# Shaping a nanobody for a polar, acidic site

A surface of glutamates and glutamines is hard to grip. Its polar groups are already well served by water, so a binder must offer equally good partners while finding what nonpolar surface it can between them. That is the problem posed by this largely helical site on the hydrogen peroxide-inducible genes activator of Kingella kingae.

Target sequence: MDITQLKAFITVAHTQNLTQAAEKLFLSQPAVSAQIKAIENDVGTPLFTRTNNGMQLTRAGEVLLPEAESLLQHKHRLEVFAQTLSEHYVQNIQLGLIHPINSNKVSVLTQHIMQT

Starting nanobody: QVQLVESGGALVQPGGSLRLSCAASGFTVRSSTMRWYRQAPGKEREWVAGMYTARNYKSYEDSVKGRFTISRDDARNTVYLQMNSLKPEDTAVYYCNVQKGRAYWGQGTQVTVSS

Computed backbone of the complex, before any changes:
Amino acid sequence: MDITQLKAFITVAHTQNLTQAAEKLFLSQPAVSAQIKAIENDVGTPLFTRTNNGMQLTRAGEVLLPEAESLLQHKHRLEVFAQTLSEHYVQNIQLGLIHPINSNKVSVLTQHIMQT
Amino acid sequence: QVQLVESGGALVQPGGSLRLSCAASGFTVRSSTMRWYRQAPGKEREWVAGMYTARNYKSYEDSVKGRFTISRDDARNTVYLQMNSLKPEDTAVYYCNVQKGRAYWGQGTQVTVSS
Repeated sequence: MDITQLKAFITVAHTQNLTQAAEKLFLSQPAVSAQIKAIENDVGTPLFTRTNNGMQLTRAGEVLLPEAESLLQHKHRLEVFAQTLSEHYVQNIQLGLIHPINSNKVSVLTQHIMQT
Repeated sequence: QVQLVESGGALVQPGGSLRLSCAASGFTVRSSTMRWYRQAPGKEREWVAGMYTARNYKSYEDSVKGRFTISRDDARNTVYLQMNSLKPEDTAVYYCNVQKGRAYWGQGTQVTVSS
């Protein structure tokens, strides 16, 4: 079970449509279908039933969806946080907690944060 | 017989608010996954928000997060979409949806956001 499979699962859950999901994911419809089959095999139960009008979540799909979205949300927050590290860390109380023993480092970092 | 009737669409100024209603009959909204979609002129119908049965989980399309809220009134068997901070790109016909062996849609309600 990987991030690509989870993105496919979530997108199909919302659109209820493999073609529309494929367009949103910039994938072919067979590729999206393969991702769905892969995650269903990993979970060990169907997450969708195919209907005449599209894809409907099973009960297992309904239960998995909040957890899958939470995981992707945490991944996004980590990516945003990591980008702030390249901006030479900024404000925040971590300045005071980084080196409570070394007051010189705390003074320099405090001055830098005040400038941002 | 499953039926959905949307209402509450109107013409509003940018930054304004609207609440859409979806009155449901023939099934219980409390035990059903309810979704809102919208369709702008010349575009495909797109998912906007969903209220899912597991833990009453609510999810939103990225462009409406923080501005739109899906909710329901179990006693009235009605689903709502509260839309705040409306933008011209929110202009569309809004549809509610339920899957009960097949997809059911209402007739839609027009929301127009213009200066």

Every structure here is computed, as is every verdict on whether a mutation helps, harms or spares binding; nothing is measured. Numbering runs sequentially along each chain and follows no antibody scheme. Mutations are always in the binder, and each candidate is built on and compared with the baseline, the best design so far.

## The region around target E62

In the starting nanobody, T33 hydrogen-bonds to target E62, A54 rests against target E62 and V63, and Q99 lies against target Q16 and Q56, hydrogen-bonding to the former. How does the combination of T33N, A54R and Q99N look for binding?

Promising: predicted binding improves, and this becomes the baseline. The pose shifts, with N33 and N99 both hydrogen-bonding to target E62 and R54 forming a salt bridge with target E67. Binder R35 leaves target A13 and Q16 for a salt bridge with that same E62. Better pairing of the acids probably helps, though this candidate cannot apportion the credit.

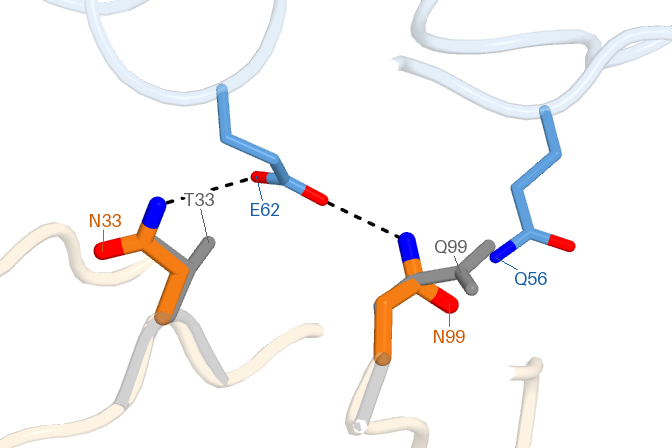
Q99N and T33N near target Q56 and E62, with the old binder laid onto the new pose; old side chains are gray, new ones orange and target residues blue. Dashes in these pictures mark polar contacts in a single prediction; the text goes by what most predictions agree on, which may be fewer bonds.

Binder R35, in CDR1, now supplies a positive charge to target E62. True or false: R35P makes the nanobody a weaker binder.

True, it is predicted to be far weaker, and no reliable pose emerges. Proline can neither balance the charge nor donate a hydrogen bond, and it may also distort the backbone.

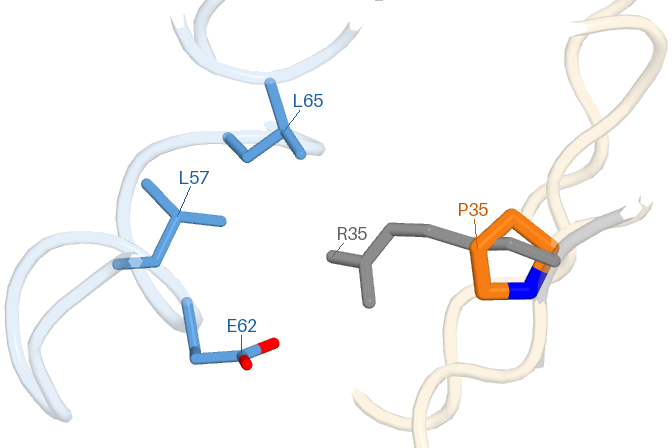
R35P beside target L57, E62 and L65.

In CDR2, the ring of Y52 lies against target L65 and P66. Does Y52V favour binding or disfavour it?

It strongly disfavours predicted binding, leaving the placement of the nanobody uncertain. Valine is hydrophobic but short, and probably cannot cover this nonpolar patch as a broad ring does.

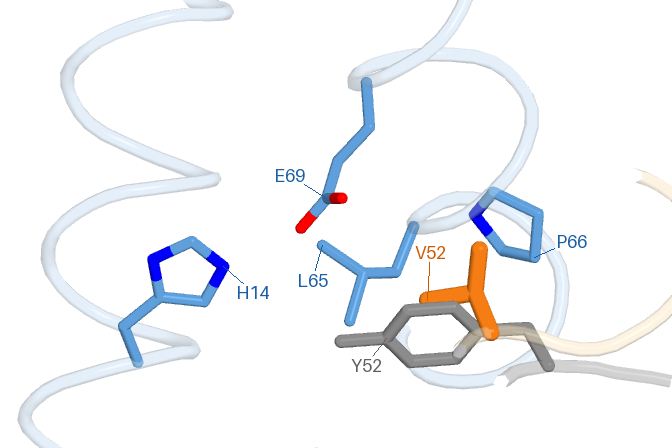
Y52V with target H14, L65, P66 and E69.

Binder N33 and N99 hydrogen-bond to target E62, while R55 makes a salt bridge with target E67 and a hydrogen bond to target S70. In what direction, if any, would N33L, R55L and N99T together move binding?

Steeply downward in the prediction, with no trustworthy complex. Leucine side chains cannot replace the polar bonds, and threonine has less reach than asparagine. Any of these could be responsible.

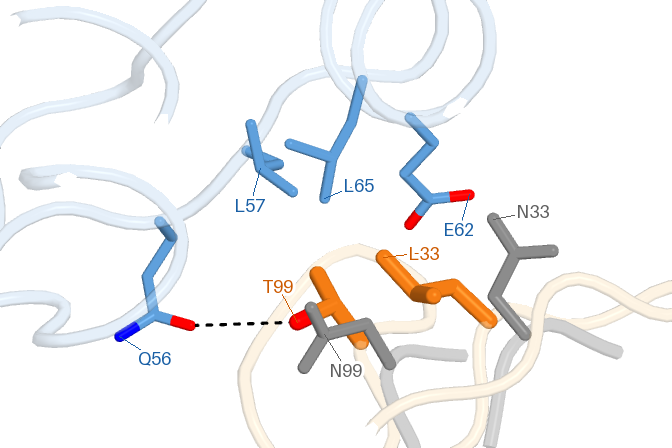
N99T and N33L near target Q56, L57, E62 and L65.

## CDR2 along the target helix

Binder R54 lies across target V63 and E67 and pairs with the glutamate's charge. Up, down or flat: binding after R54A?

Down, as computed. Alanine meets only target P66, and binder Y57 slides away from that proline to lie against target Q73. This lone reversal suggests that arginine's reach and charge contribute to the first candidate's gain.

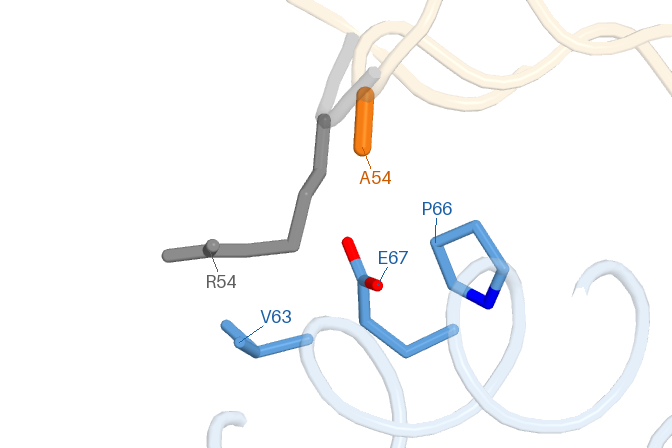
R54A beside target V63, P66 and E67.

With R54 still paired to target E67 and N33 to target E62, binder Y57 covers target P66, E69 and S70 and hydrogen-bonds to target Q73. Is combining N33Y, R54V and Y57N likely to strengthen binding?

No, it is expected to weaken it greatly, and the model settles on no dependable arrangement. Valine gives up a useful salt bridge and tyrosine may crowd position 33, but the effects cannot be separated.

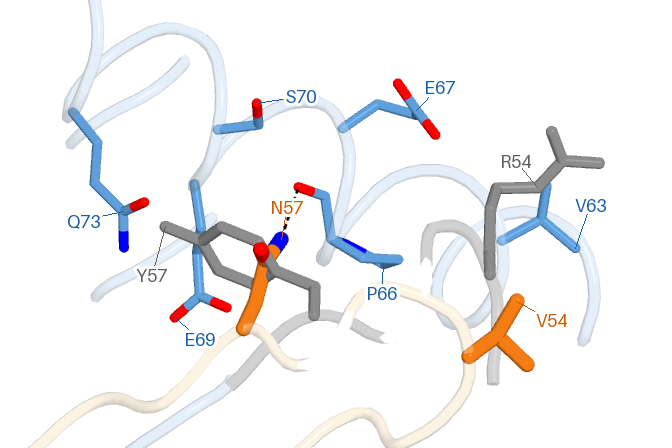
Y57N and R54V along target V63, P66, E67, E69, S70 and Q73.

How does Y57S alone look for binding, given the tyrosine's contacts from target P66 to Q73?

Promising: modelled binding improves, and S57 joins the baseline. Serine only grazes target P66, so the contacts do not explain the gain. Perhaps the ring imposes a strain that offsets its interactions.

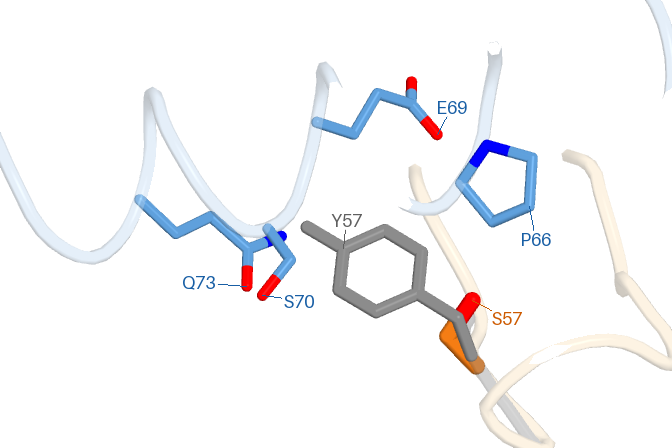
Y57S facing target P66, E69, S70 and Q73.

## CDR3 and the target glutamines

Binder A103, in CDR3, makes only glancing contact with target Q56. True or false: A103G weakens binding.

False; predicted binding strengthens, and G103 is carried forward. Glycine remains just as peripheral, but binder N99 now nestles against target E62. Extra backbone freedom may let the loop seat that asparagine better.

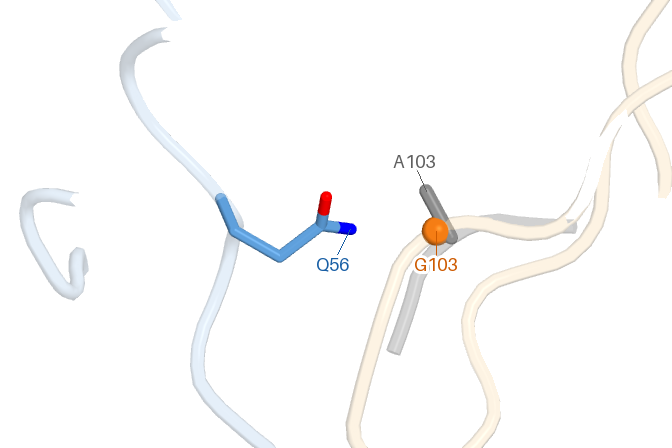
A103G near target Q56.

Binder N97 brushes target Q16. Does N97I favour binding or disfavour it?

The prediction disfavours it. Isoleucine keeps no consistent contact with the target. A small amide may suit these polar surroundings better, although so faint an original contact is thin evidence.

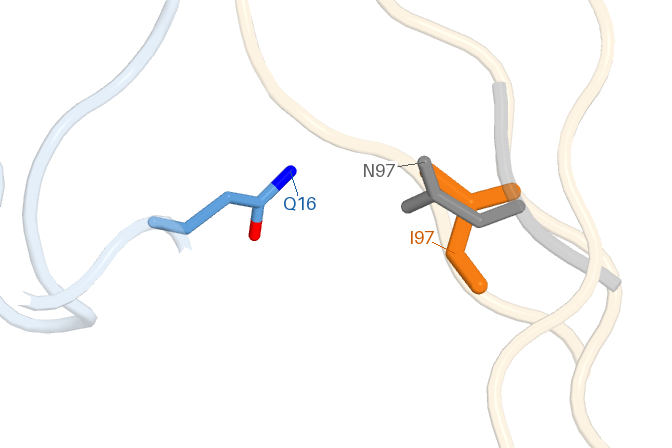
N97I near target Q16.

## The polar contacts of the loops

Binder R55 spans target P66, E67 and S70, and S59 hydrogen-bonds to target E69. Binder N99 hydrogen-bonds to target Q56, E62 and the backbone of L57. In what direction, if any, would R55Y, S59D and N99E move binding?

Sharply downward, by the computation, which finds no convincing pose. The candidate removes a positive charge and brings acids toward acids, so repulsion is a plausible shared cause.

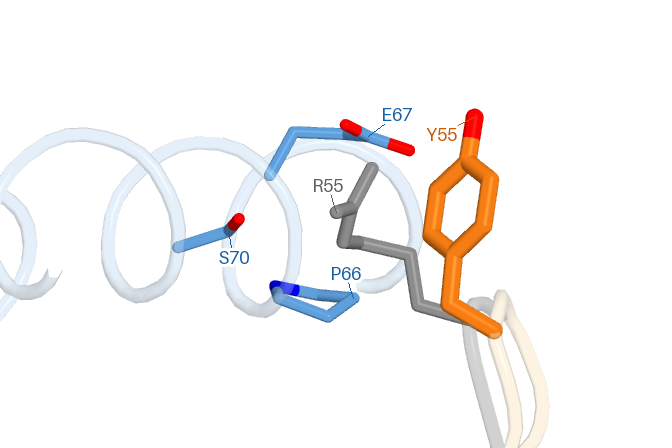
R55Y near target P66, E67 and S70, with the variant laid onto the earlier design's pose.

Binder S57 has only its light contact with target P66. Up, down or flat: binding after S57T?

Far down in the prediction. Threonine skims target P66, E69 and Q73, while binder R54 loses its close fit against target E67 and R55 its hydrogen bond to target S70. Since the much larger tyrosine also does worse than serine yet holds a pose, size may be only part of it; branching next to the backbone could unsettle the loop.

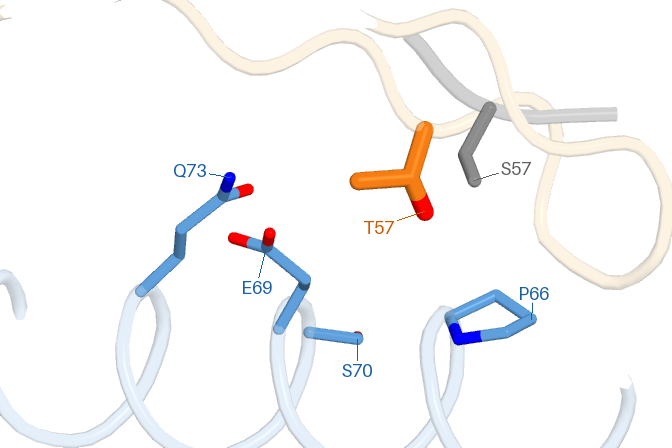
S57T beside target P66, E69, S70 and Q73.

Binder S57 and N97 lightly contact target P66 and Q16, respectively, and S59 bonds to target E69. Is the set S57K, S59R and N97A likely to strengthen binding?

No, predicted binding falls heavily and the docking becomes uncertain. Positive charge might seem ideal near a glutamate, but these long side chains may not fit where serines do. The loss of N97 could contribute too.

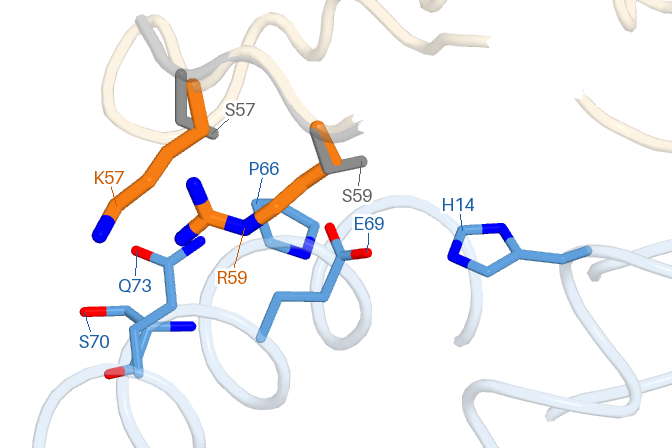
S59R and S57K near target H14, P66, E69, S70 and Q73, with the variant laid onto the earlier design's pose.

Binder N33 donates a hydrogen bond to target E62. How does N33H look for binding?

Very poor; computed binding deteriorates markedly. Histidine keeps the bond and even presses against the glutamate, but binder R54 fits less closely against target E67 and R55 leaves target S70. The bulkier ring seems to preserve its own contact at the expense of CDR2.

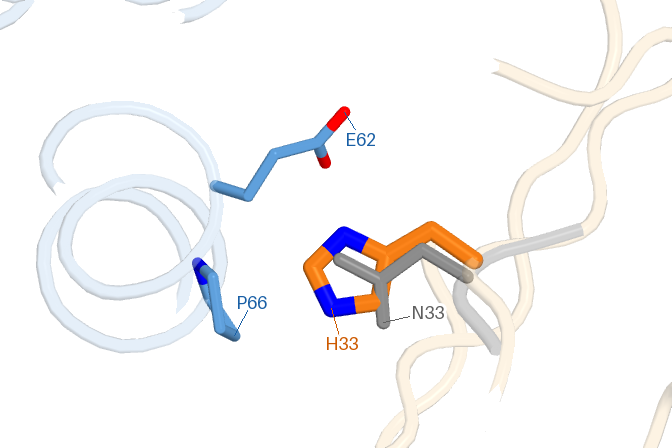
N33H with target E62 and P66.

## The rim and centre of the interface

Binder R102, in CDR3, scarcely reaches target Q56. True or false: the charge reversal R102E weakens binding.

False; predicted binding barely shifts, and the baseline keeps R102. Glutamate makes the same marginal contact, so this position probably faces mostly solvent.

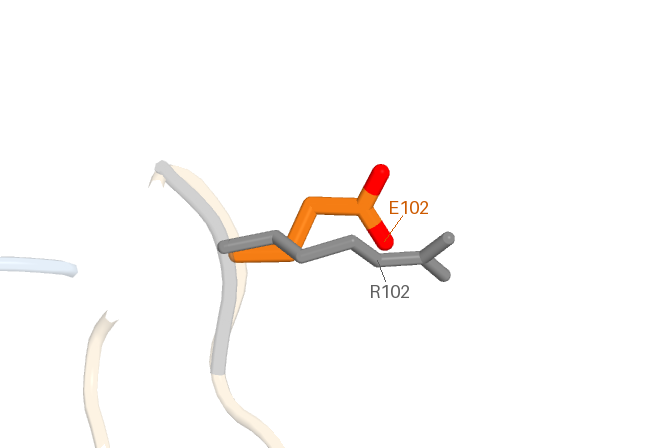
R102E, with no target residue close enough to be drawn.

Binder R54 lies over target V63, P66 and E67, with a salt bridge to the last, while R102 and G103 sit at the fringe of target Q56. Do R54F, R102T and G103S together favour binding or disfavour it?

They heavily disfavour modelled binding. T102 and the backbone of S103 hydrogen-bond to target N53, and S103 also bonds to target Q16. However, F54 meets target E67 without a salt bridge, binder R55 loses target S70, and binder N99 loosens against target Q56. New bonds at the rim apparently fail to repay these losses, though no single mutation can be blamed.

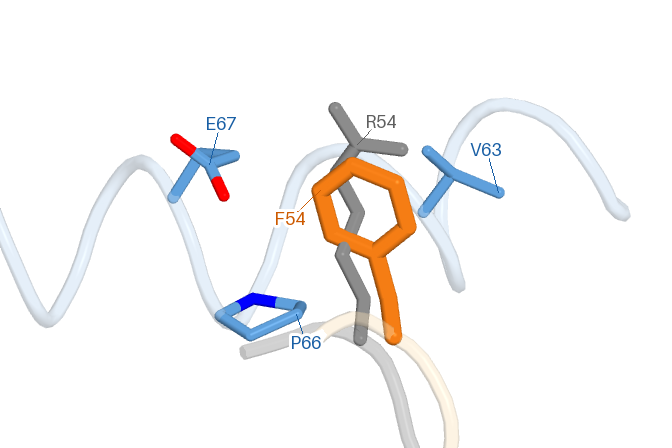
R54F beside target V63, P66 and E67.

Binder S59 bonds to target E69, N99 links target Q56, L57 and E62, and R102 is barely within reach of target Q56. In what direction, if any, would S59H, N99D and R102M move binding?

A long way downward, the prediction says, with no credible complex. Aspartate has asparagine's shape but replaces its donor group with a negative charge beside target E62. That is a reasonable suspect, though histidine may also crowd position 59.

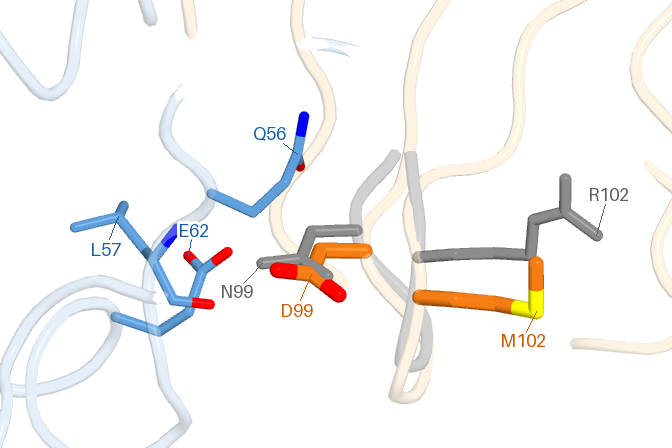
N99D and R102M with target Q56, L57 and E62.

Binder R35 still holds its salt bridge with target E62. Up, down or flat: binding after R35Y?

Down, by a large predicted margin. Tyrosine hydrogen-bonds to target E62, and binder Y52 and N97 gain bonds to target E69 and Q16, respectively. Meanwhile, the backbone of binder R45 lets go of target Q20, and binder R54 and N99 lose some close contact. Together with the proline result, this suggests that the position needs arginine's charge and that a neutral donor is insufficient.

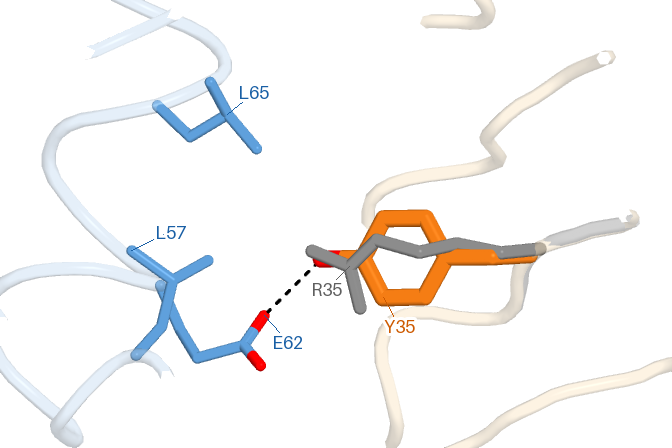
R35Y beside target L57, E62 and L65.

## What this target wants

The best design carries T33N, A54R, Y57S, Q99N and A103G. Its modelled interface is confident, and its predicted binding is far better than that of the starting nanobody.

Final sequence: QVQLVESGGALVQPGGSLRLSCAASGFTVRSSNMRWYRQAPGKEREWVAGMYTRRNSKSYEDSVKGRFTISRDDARNTVYLQMNSLKPEDTAVYYCNVNKGRGYWGQGTQVTVSS

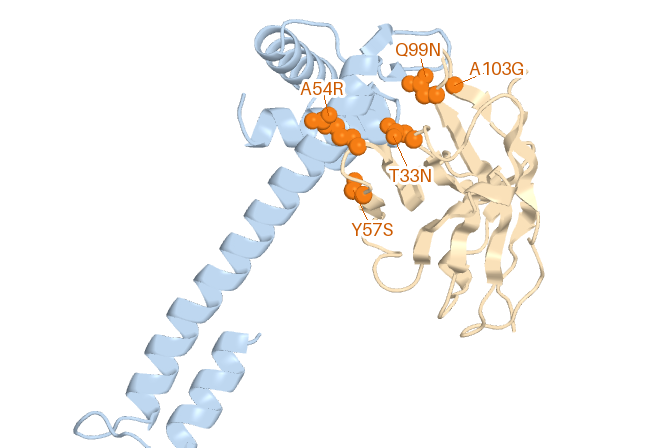
The whole final complex, with the target pale blue, the binder pale orange and side chains that differ from the start as orange spheres.

The predictions favour a binder that surrounds target E62 with a positive charge, R35, and compact amide donors, N33 and N99. Along the helix they favour arginine at binder position 54 for target E67, and a broad ring at 52 over target L65 and P66. Binder R55 and S59 also serve the helix, though the evidence for them, as for N99, comes only from combined mutations. Framework residues Y37, E44, R45 and W47 meet target H14, Q16 and Q20 and remain untested.

Away from these anchors, the predictions prefer serine at binder position 57, glycine at 103 and asparagine over isoleucine at 97, while 102 tolerates either charge. They discourage removing the salt bridges, adding bulk at 33 or branching at 57 and, less certainly, placing acids or large side chains at 59 or acids at 99. Extra contacts are not in themselves favoured when they loosen the binder's hold on the target's glutamates.